# Side-chain substitutions in an antibody Fv against an S4 domain-containing protein

The target, an RNA-binding S4 domain-containing protein from a Saprospiraceae bacterium, presents a chemically mixed site. Aliphatic side chains from a strand and a helix lie among lysines, polar loops and exposed backbone. A binder must cover the nonpolar surface while leaving the neighbouring polar groups either solvated or paired.

Target sequence: MIELSIQLSGQEYIELNKLLKLMNVVDSGGMANQMILDGEVKVNGNPAHEKRKKIRPGDVVAIGDHRIEVIAQDPEL

Starting Fv: VH: EVQLVESGGGLVQPGGSLRLSCAASGFTFSDYNMSWVRQAPGKGLEWVSVIRSDGRTYYADSVKGRFTISRHNSKNTLYLQMNSLRAEDTAVYYCARILPGLDVWGQGTTVTVSS VL: DIVMTQSPSFLSASVGDRVTITCRASQGIDDLLAWYQQKPGKAPKLLIYAAAFLQSGVPSRFSGSGSGTEFTLTISSLQPEDFATYYCQQQDGGGITTFGQGTKLEIK

Predicted complex (target, then binder):
């Protein structure tokens, strides 16, 4: 299990496909889009099929052995 | 606090070898992709290599076949093995964490390749 | 490989000025671009990632924009501590990346 987190500073959300490319969790940019369309990416435990799904602070994205948590600029719980 | 500390730089002759180390602390090292970036005296930044959390590696063309990036996750240490060194490899070498962009950098270690 | 070209290579400006530095990619990189600041004798510092996202702890006078092949870093009101060299960096999911040649900013 690889666990990563990212703070969104000055942004309300990041699109799912952009997040996967940005975090370098896949081999190529095209791979991220295809994995989403195939239902291989989960958002908060549910398969996501929308490449441009808005991911907000508090959301958790799972792909393969990666878990990515998106958090507010201040990470206090 | 998140911290990266490079070591192992020094003076070496052309054709020689040197191994750089980068000690990581304050984060789960095994979860992160890691990079080496160098800067020749008075020059800009040059990406050297990346090692992914799954162990896959990528290199700049200028160092392929001569440099090997590696990691020892239980020791929280990143390595760069440099072989067949050339004068143009003279630089400050930084290790950096990727999340996204190179969000944490070490202080750098200096490698000088000179007769 | 992708070539990143910054302009200008050298810039001189006064405190309070609005400063813009441009980075061009030799092919499309979407918005996978980072900006760094480096002061003499120091390691670089990340300012902007994903073209427009401000890194935590970076002053709000810094902003980034662009996508595709054309990107800008803007300092809305230049401060004395902004004397530095600025680099852009192309990112992609494959792990290979490149830096621009740098823009040296001097403050008058």
């Amino acid at each position: 299990m690889i666990e990563l987190s990212i703070q969104l500073s000055g942004q309300e959300y990041i699109e799912l496909n952009k997040l996967l490319k940005l975090m370098n969790v896949v081999d190529s940019g095209g791979m991220a889009n295809q994995m989403i369309l195939d239902g291989e990416v989960k958002v908060n435990g549910n398969p996501a099929h929308e490449k441009r799904k808005k991911i907000r602070p508090g959301d958790v994205v799972a792909i393969g052995d990666h878990r990515i948590e998106v958090i507010a600029q201040d990470p206090e719980l | 606090e998140v911290q990266l500390v490079e070591s192992g730089g020094g003076l070496v002759q052309p054709g020689g070898s040197l191994r750089l180390s980068c000690a990581a602390s304050g984060f789960t090292f095994s979860d992160y992709n890691m990079s080496w970036v160098r800067q020749a005296p008075g020059k800009g930044l040059e990406w050297v290599s990346v090692i992914r959390s799954d162990g896959r590696t990528y290199y700049a063309d200028s160092v392929k076949g001569r440099f090997t990036i590696s990691r020892h996750n239980s020791k929280n240490t990143l390595y760069l093995q440099m072989n067949s060194l050339r004068a143009e490899d003279t630089a400050v070498y930084y290790c950096a964490r990727i999340l996204p962009g190179l969000d944490v950098w070490g202080q750098g270690t200096t490698v000088t390749v000179s007769s | 490989d992708i070539v990143m070209t910054q302009s200008p290579s050298f810039l001189s400006a006064s405190v309070g000025d609005r400063v813009t530095i441009t980075c061009r990619a030799s092919q499309g990189i979407d918005d996978l671009l980072a900006w760094y600041q480096q002061k003499p004798g120091k390691a670089p510092k990340l300012l902007i990632y994903a073209a427009a996202f401000l890194q935590s702890g970076v002053p709000s006078r810094f902003s980034g924009s662009g996508s595709g092949t054309e990107f800008t870093l803007t300092i809305s009101s230049l401060q004395p501590e902004d004397f530095a060299t600025y680099y852009c960096q192309q990112q992609d999911g494959g792990g290979i990346t490149t830096f621009g040649q740098g823009t040296k900013l001097e403050i008058k």

All structures and outcomes here come from computational prediction, and none is measured. Residues are numbered sequentially along each chain. Each trial is compared with the baseline, the best design up to that point.

## 1. Heavy-chain Y32H/Y58K

Heavy-chain Y32, in CDR-H1, rests against target L4, while Y58, in CDR-H2, has no stable contact. Once Y32H/Y58K is introduced, the Fv is predicted to bind more tightly, and it becomes the baseline.

The smaller H32 ring keeps the L4 contact, and K58 stays off the target. The salt bridge from heavy-chain R56 to target D27 disappears, as does a hydrogen bond from the light-chain L54 backbone to target S9. These contacts do not explain the gain.

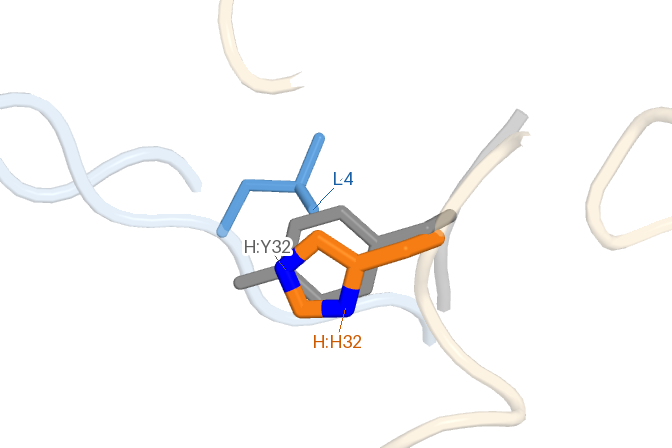
Heavy-chain Y32H beside target L4, with the old side chain gray, the new one orange and target residues blue. Dashes in these pictures mark polar contacts in a single prediction; a bond that most other predictions lack is treated as absent in the text.

## 2. Heavy-chain N33G/light-chain D31E

Heavy-chain N33 grazes target N24, and light-chain D31, in CDR-L1, lies against target K18 and forms a salt bridge with it. The pair appears to impair predicted binding and is discarded.

E31 still meets K18 but loses the salt bridge, G33 has no steady contact, and heavy-chain L99 leaves target L4. The heavy-chain R56 salt bridge returns. A misplaced carboxylate or a more flexible CDR-H1 could account for the decline.

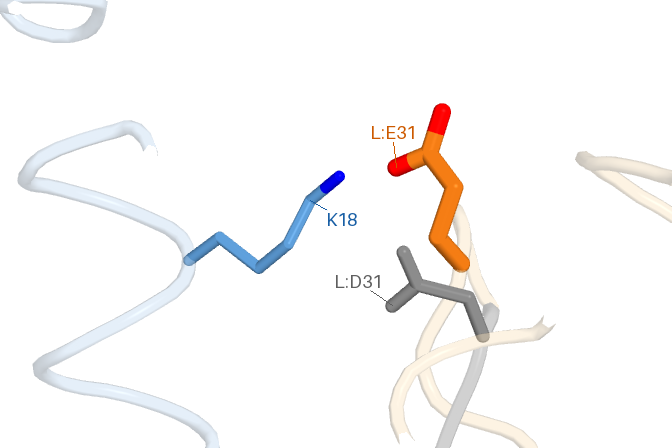
Light-chain D31E beside target K18.

## 3. Light-chain Y49D

Light-chain Y49, a framework residue, contacts target I6 and L22 and hydrogen-bonds to the target Q7 backbone. Consider Y49D, which tends to worsen predicted binding severely and is rejected.

The complex can no longer be modelled with confidence. Aspartate probably fails to span the space that tyrosine fills, and it brings a charge to a nonpolar patch.

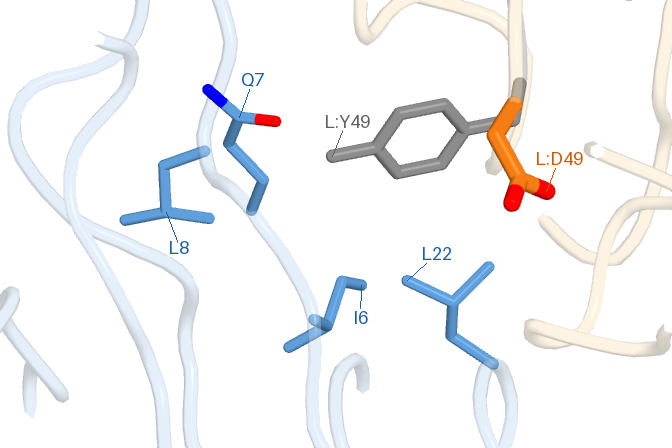
Light-chain Y49D with target I6, Q7, L8 and L22.

## 4. Light-chain D31F

Light-chain D31 retains its contact and salt bridge with target K18. Once D31F is introduced, the Fv becomes a tighter binder in the prediction, and the substitution is carried forward.

F31 lies across target K18, K21 and L22, although heavy-chain P100 loses target M23. Lysine has a long hydrocarbon stem, and covering these stems and the adjacent leucine with a broad ring plausibly outweighs an exposed ion pair.

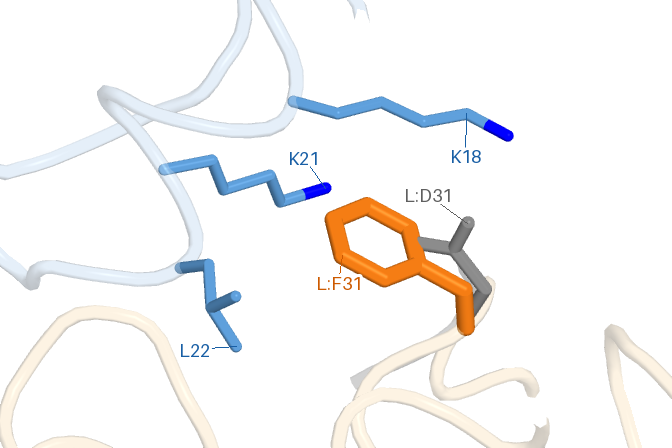
Light-chain D31F with target K18, K21 and L22.

## 5. Heavy-chain S53Y/light-chain Q91H

Heavy-chain S53, in CDR-H2, only brushes target I2, and light-chain Q91, in CDR-L3, is similarly marginal at target L22. Together the substitutions appear to improve computed binding, and both join the baseline.

Y53 settles against target I2 and H66, while H91 remains marginal. Heavy-chain R52 loses its hydrogen bond to the target N24 backbone. The surface covered by tyrosine is a plausible source of the gain, but neither substitution is tested alone.

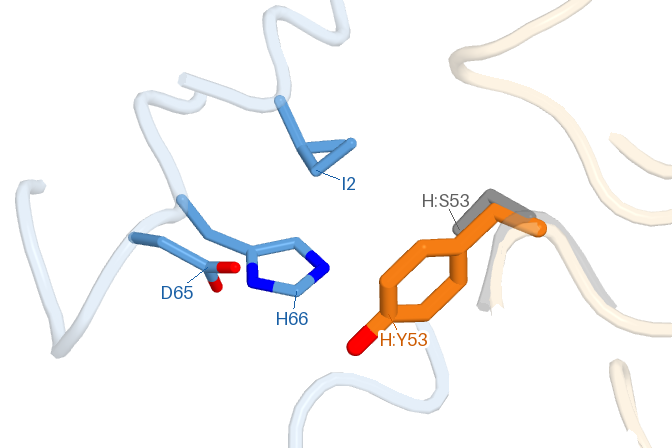
Heavy-chain S53Y with target I2, D65 and H66.

## 6. Light-chain D30L/D92F

Light-chain D30 forms a salt bridge with target K21, and D92 skims target N24. Consider D30L/D92F, which is predicted to worsen binding sharply and is not kept.

No reliable binding geometry emerges. Removing two carboxylates near a lysine-bearing helix may cost electrostatic attraction, and the phenyl ring may not fit, but the two effects cannot be separated.

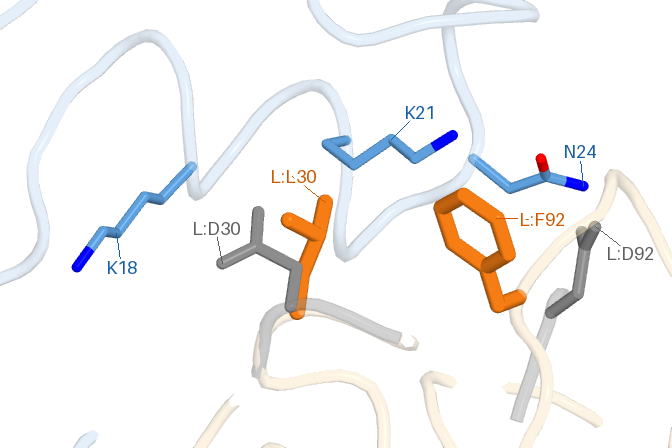
Light-chain D30L/D92F with target K18, K21 and N24.

## 7. Heavy-chain L99N/light-chain F53Y

Heavy-chain L99, in CDR-H3, touches target L4. Light-chain F53, in CDR-L2, sits against target L8, Q11 and I14. Once both are replaced, predicted binding is neither tighter nor weaker, and the baseline stands.

N99 trades the L4 contact for a hydrogen bond to the target S5 backbone. Y53 keeps the ring contacts and adds a bond to the target Y13 backbone, while heavy-chain P100 regains target M23. The new hydrogen bonds may only repay the cost of desolvation and lost packing.

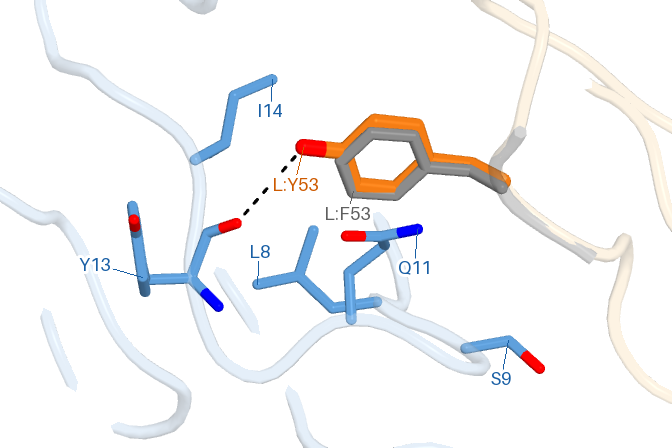
Light-chain F53Y with target L8, S9, Q11, Y13 and I14.

## 8. Heavy-chain P100T/light-chain Q55E

Heavy-chain P100, in CDR-H3, contacts target I6 and L22, whereas light-chain Q55 just reaches target Q73. The pair appears to have essentially no effect on predicted binding and is set aside.

T100 touches only I6, and E55 grazes target S9. Light-chain Y49 loses target I6 as heavy-chain L99 gains target M23, so packing seems to be redistributed with no net benefit.

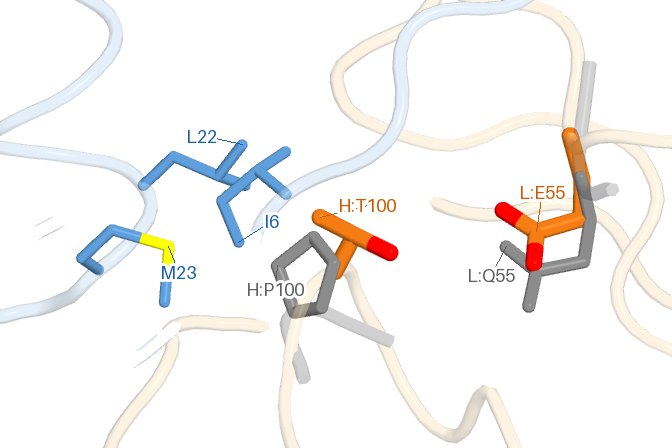
Heavy-chain P100T/light-chain Q55E with target I6, L22 and M23.

## 9. Heavy-chain D31N

Heavy-chain D31, in CDR-H1, leans on target I2 and hydrogen-bonds to the target E3 backbone. Consider D31N, which tends to leave modelled binding alone and is not adopted.

N31 reproduces both interactions, though heavy-chain L99 loses target L4. The position apparently has no need of a negative charge.

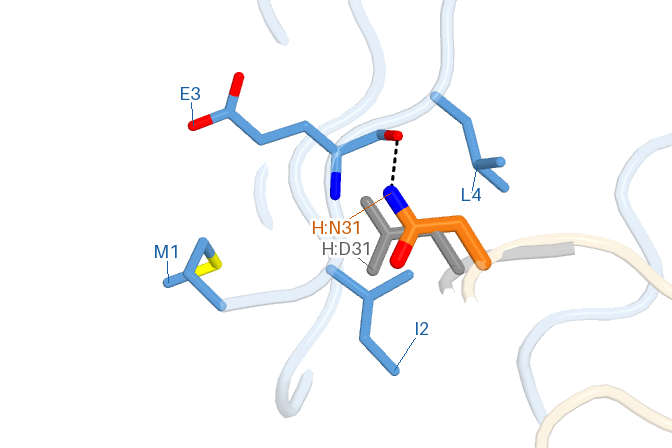
Heavy-chain D31N with target M1, I2, E3 and L4.

## 10. Light-chain F31I/G93D

Light-chain F31 covers target K18, K21 and L22, while G93, in CDR-L3, lies at the fringe of target N24. Once F31I/G93D is introduced, the Fv is expected to bind more weakly, so the baseline is retained.

I31 reaches only K18, and D93 finds no steady partner. Gains elsewhere, including a salt bridge from light-chain D30 to target K18, do not compensate. Branched isoleucine probably covers the helix less well than a flat ring, although losing glycine may also contribute.

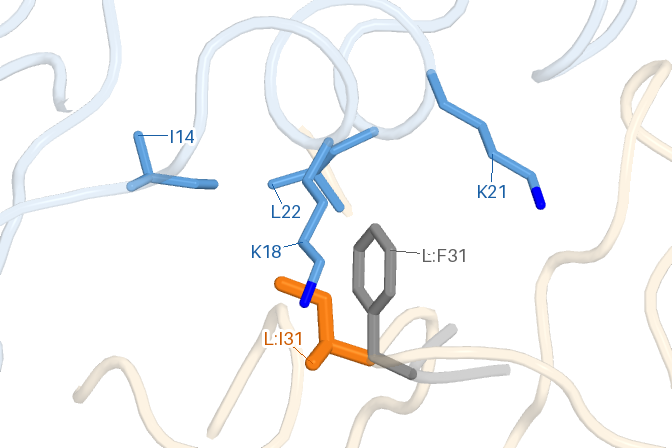
Light-chain F31I with target I14, K18, K21 and L22.

## 11. Light-chain L32Y/D92V

Light-chain L32, in CDR-L1, nestles against target K21 and L22, and D92 has only a glancing contact with target N24. The pair appears to impair predicted binding greatly and is dropped.

Y32 keeps both contacts, and V92 brushes K21. However, light-chain F31 and Y49 both lose target L22, and light-chain D30 switches from target K21 to K18. The bulkier tyrosine may displace its neighbours, but D92 is also replaced in the unfavorable trial 6 and could matter independently.

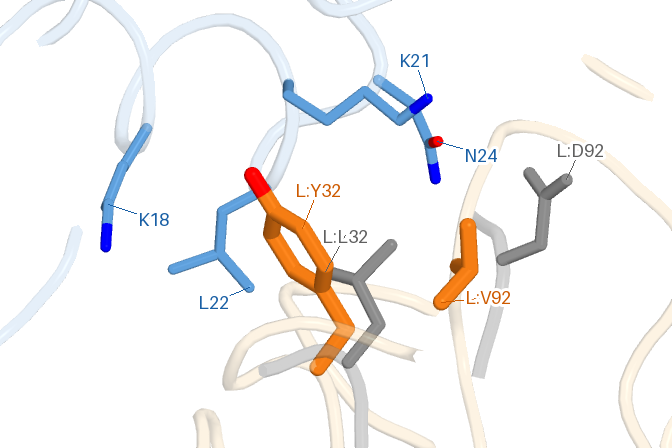
Light-chain L32Y/D92V with target K18, K21, L22 and N24.

## 12. Heavy-chain P100H

Heavy-chain P100 still rests on target I6 and L22. Consider P100H, which tends to improve computed binding and enters the baseline.

H100 preserves both contacts. Heavy-chain L99 now also reaches target M23, and light-chain H91 hydrogen-bonds to the target L22 backbone. The imidazole may fill this space better than proline or threonine, helping neighbouring side chains to seat.

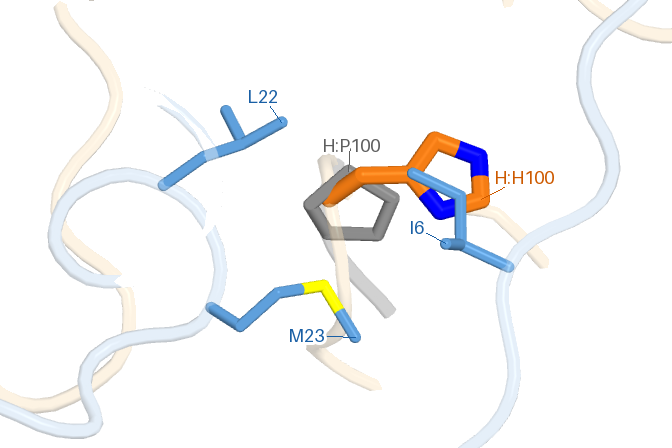
Heavy-chain P100H with target I6, L22 and M23.

## 13. Heavy-chain D31N/light-chain Q55E

Heavy-chain D31 engages target I2 and the E3 backbone, while light-chain Q55 now skims target S9. Once both substitutions are introduced, predicted affinity is about the same, and neither is kept.

N31 and E55 repeat the contacts of the residues they replace. Neither position forms a salt bridge, which may explain the indifference to charge.

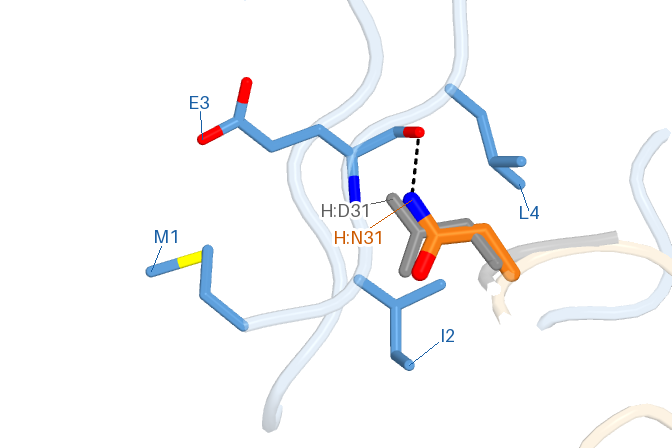
Heavy-chain D31N near target M1, I2, E3 and L4.

## 14. Heavy-chain D31N/light-chain G93Y

Heavy-chain D31 contacts target I2 and the E3 backbone, and light-chain G93 scarcely reaches target N24. This combination appears to impair modelled binding and is rejected.

N31 again keeps its interactions. Y93 meets target D27 and S28 and hydrogen-bonds to the G29 backbone, but light-chain F31 loses target L22 and light-chain L32 loses target K21. Since D31N is neutral alone, G93Y is the likelier cause, perhaps because it disturbs packing on the helix.

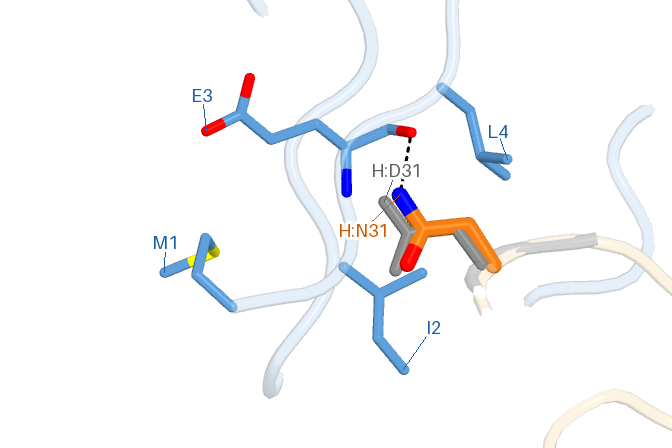
Heavy-chain D31N alongside target M1, I2, E3 and L4.

## 15. Light-chain A52D

Light-chain A52, in CDR-L2, hydrogen-bonds through its backbone to target Q11. Consider A52D, which leaves predicted binding much as it is and is not carried forward.

D52 keeps the bond and adds no contact, as might be expected where the main chain supplies the interaction.

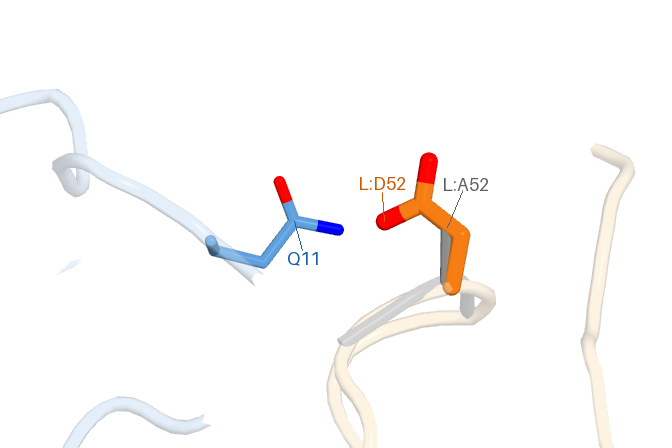
Light-chain A52D beside target Q11.

## 16. Light-chain L32E/G93N

Light-chain L32 lies against target K21 and L22, with G93 on the margin of target N24. Once L32E/G93N is introduced, the Fv is predicted to be a far weaker binder, and the baseline is unchanged.

E32 touches K21 without forming a salt bridge, and N93 has no stable contact. Target L22 loses its contacts with light-chain residues 31 and 32 and its backbone bond to light-chain H91. A carboxylate probably suits this nonpolar spot poorly, though replacing G93 may add to the loss.

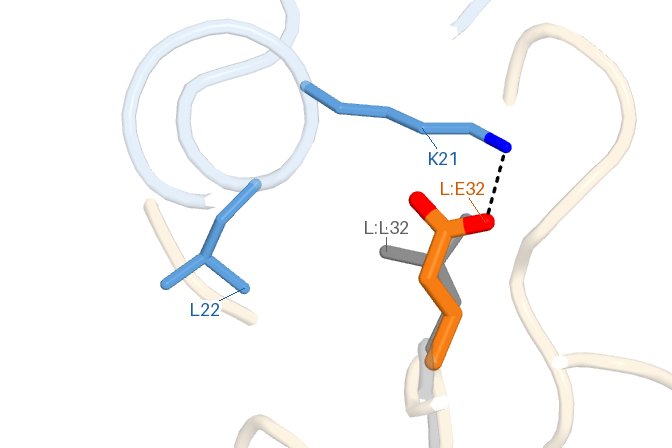
Light-chain L32E with target K21 and L22.

## The resulting design and what the site favors

The best design comes from trial 12 and is predicted to bind far better than the starting Fv, with a confidently modelled interface. It carries heavy-chain Y32H/S53Y/Y58K/P100H and light-chain D31F/Q91H.

Final Fv: VH: EVQLVESGGGLVQPGGSLRLSCAASGFTFSDHNMSWVRQAPGKGLEWVSVIRYDGRTKYADSVKGRFTISRHNSKNTLYLQMNSLRAEDTAVYYCARILHGLDVWGQGTTVTVSS VL: DIVMTQSPSFLSASVGDRVTITCRASQGIDFLLAWYQQKPGKAPKLLIYAAAFLQSGVPSRFSGSGSGTEFTLTISSLQPEDFATYYCQQHDGGGITTFGQGTKLEIK

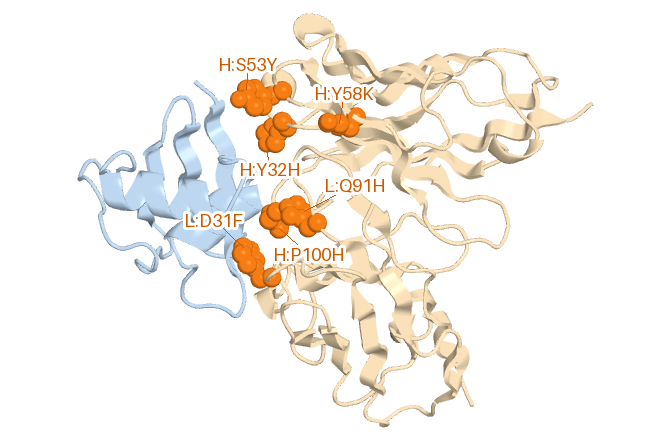
The final complex, with the target pale blue, the binder pale orange and side chains that differ from the start as orange spheres.

The predictions favor close, uncharged packing around target L22 and I6. The best-supported choices are phenylalanine at light-chain 31, tyrosine at light-chain 49 and histidine at heavy-chain 100. Leucine at light-chain 32 and alanine at light-chain 50 complete this cluster, with light-chain H91 bonding to the target backbone and light-chain D30 pairing with target K21.

Along the target's first strand, the favored design places heavy-chain Y53 on I2, heavy-chain H32 and L99 on L4, and light-chain S56 on Q7. Heavy-chain 31 accepts aspartate or asparagine, and an aromatic ring at light-chain 53 covers target L8, Q11 and I14. Light-chain 52 and 55 tolerate an acid without benefit.

The predictions disfavor aspartate at light-chain 49 and, on evidence from paired substitutions only, a bulky or charged residue at light-chain 32, nonpolar replacements for light-chain D30 or D92, and replacement of light-chain G93. Above all, they argue against gaining peripheral contacts at the expense of packing around target L22.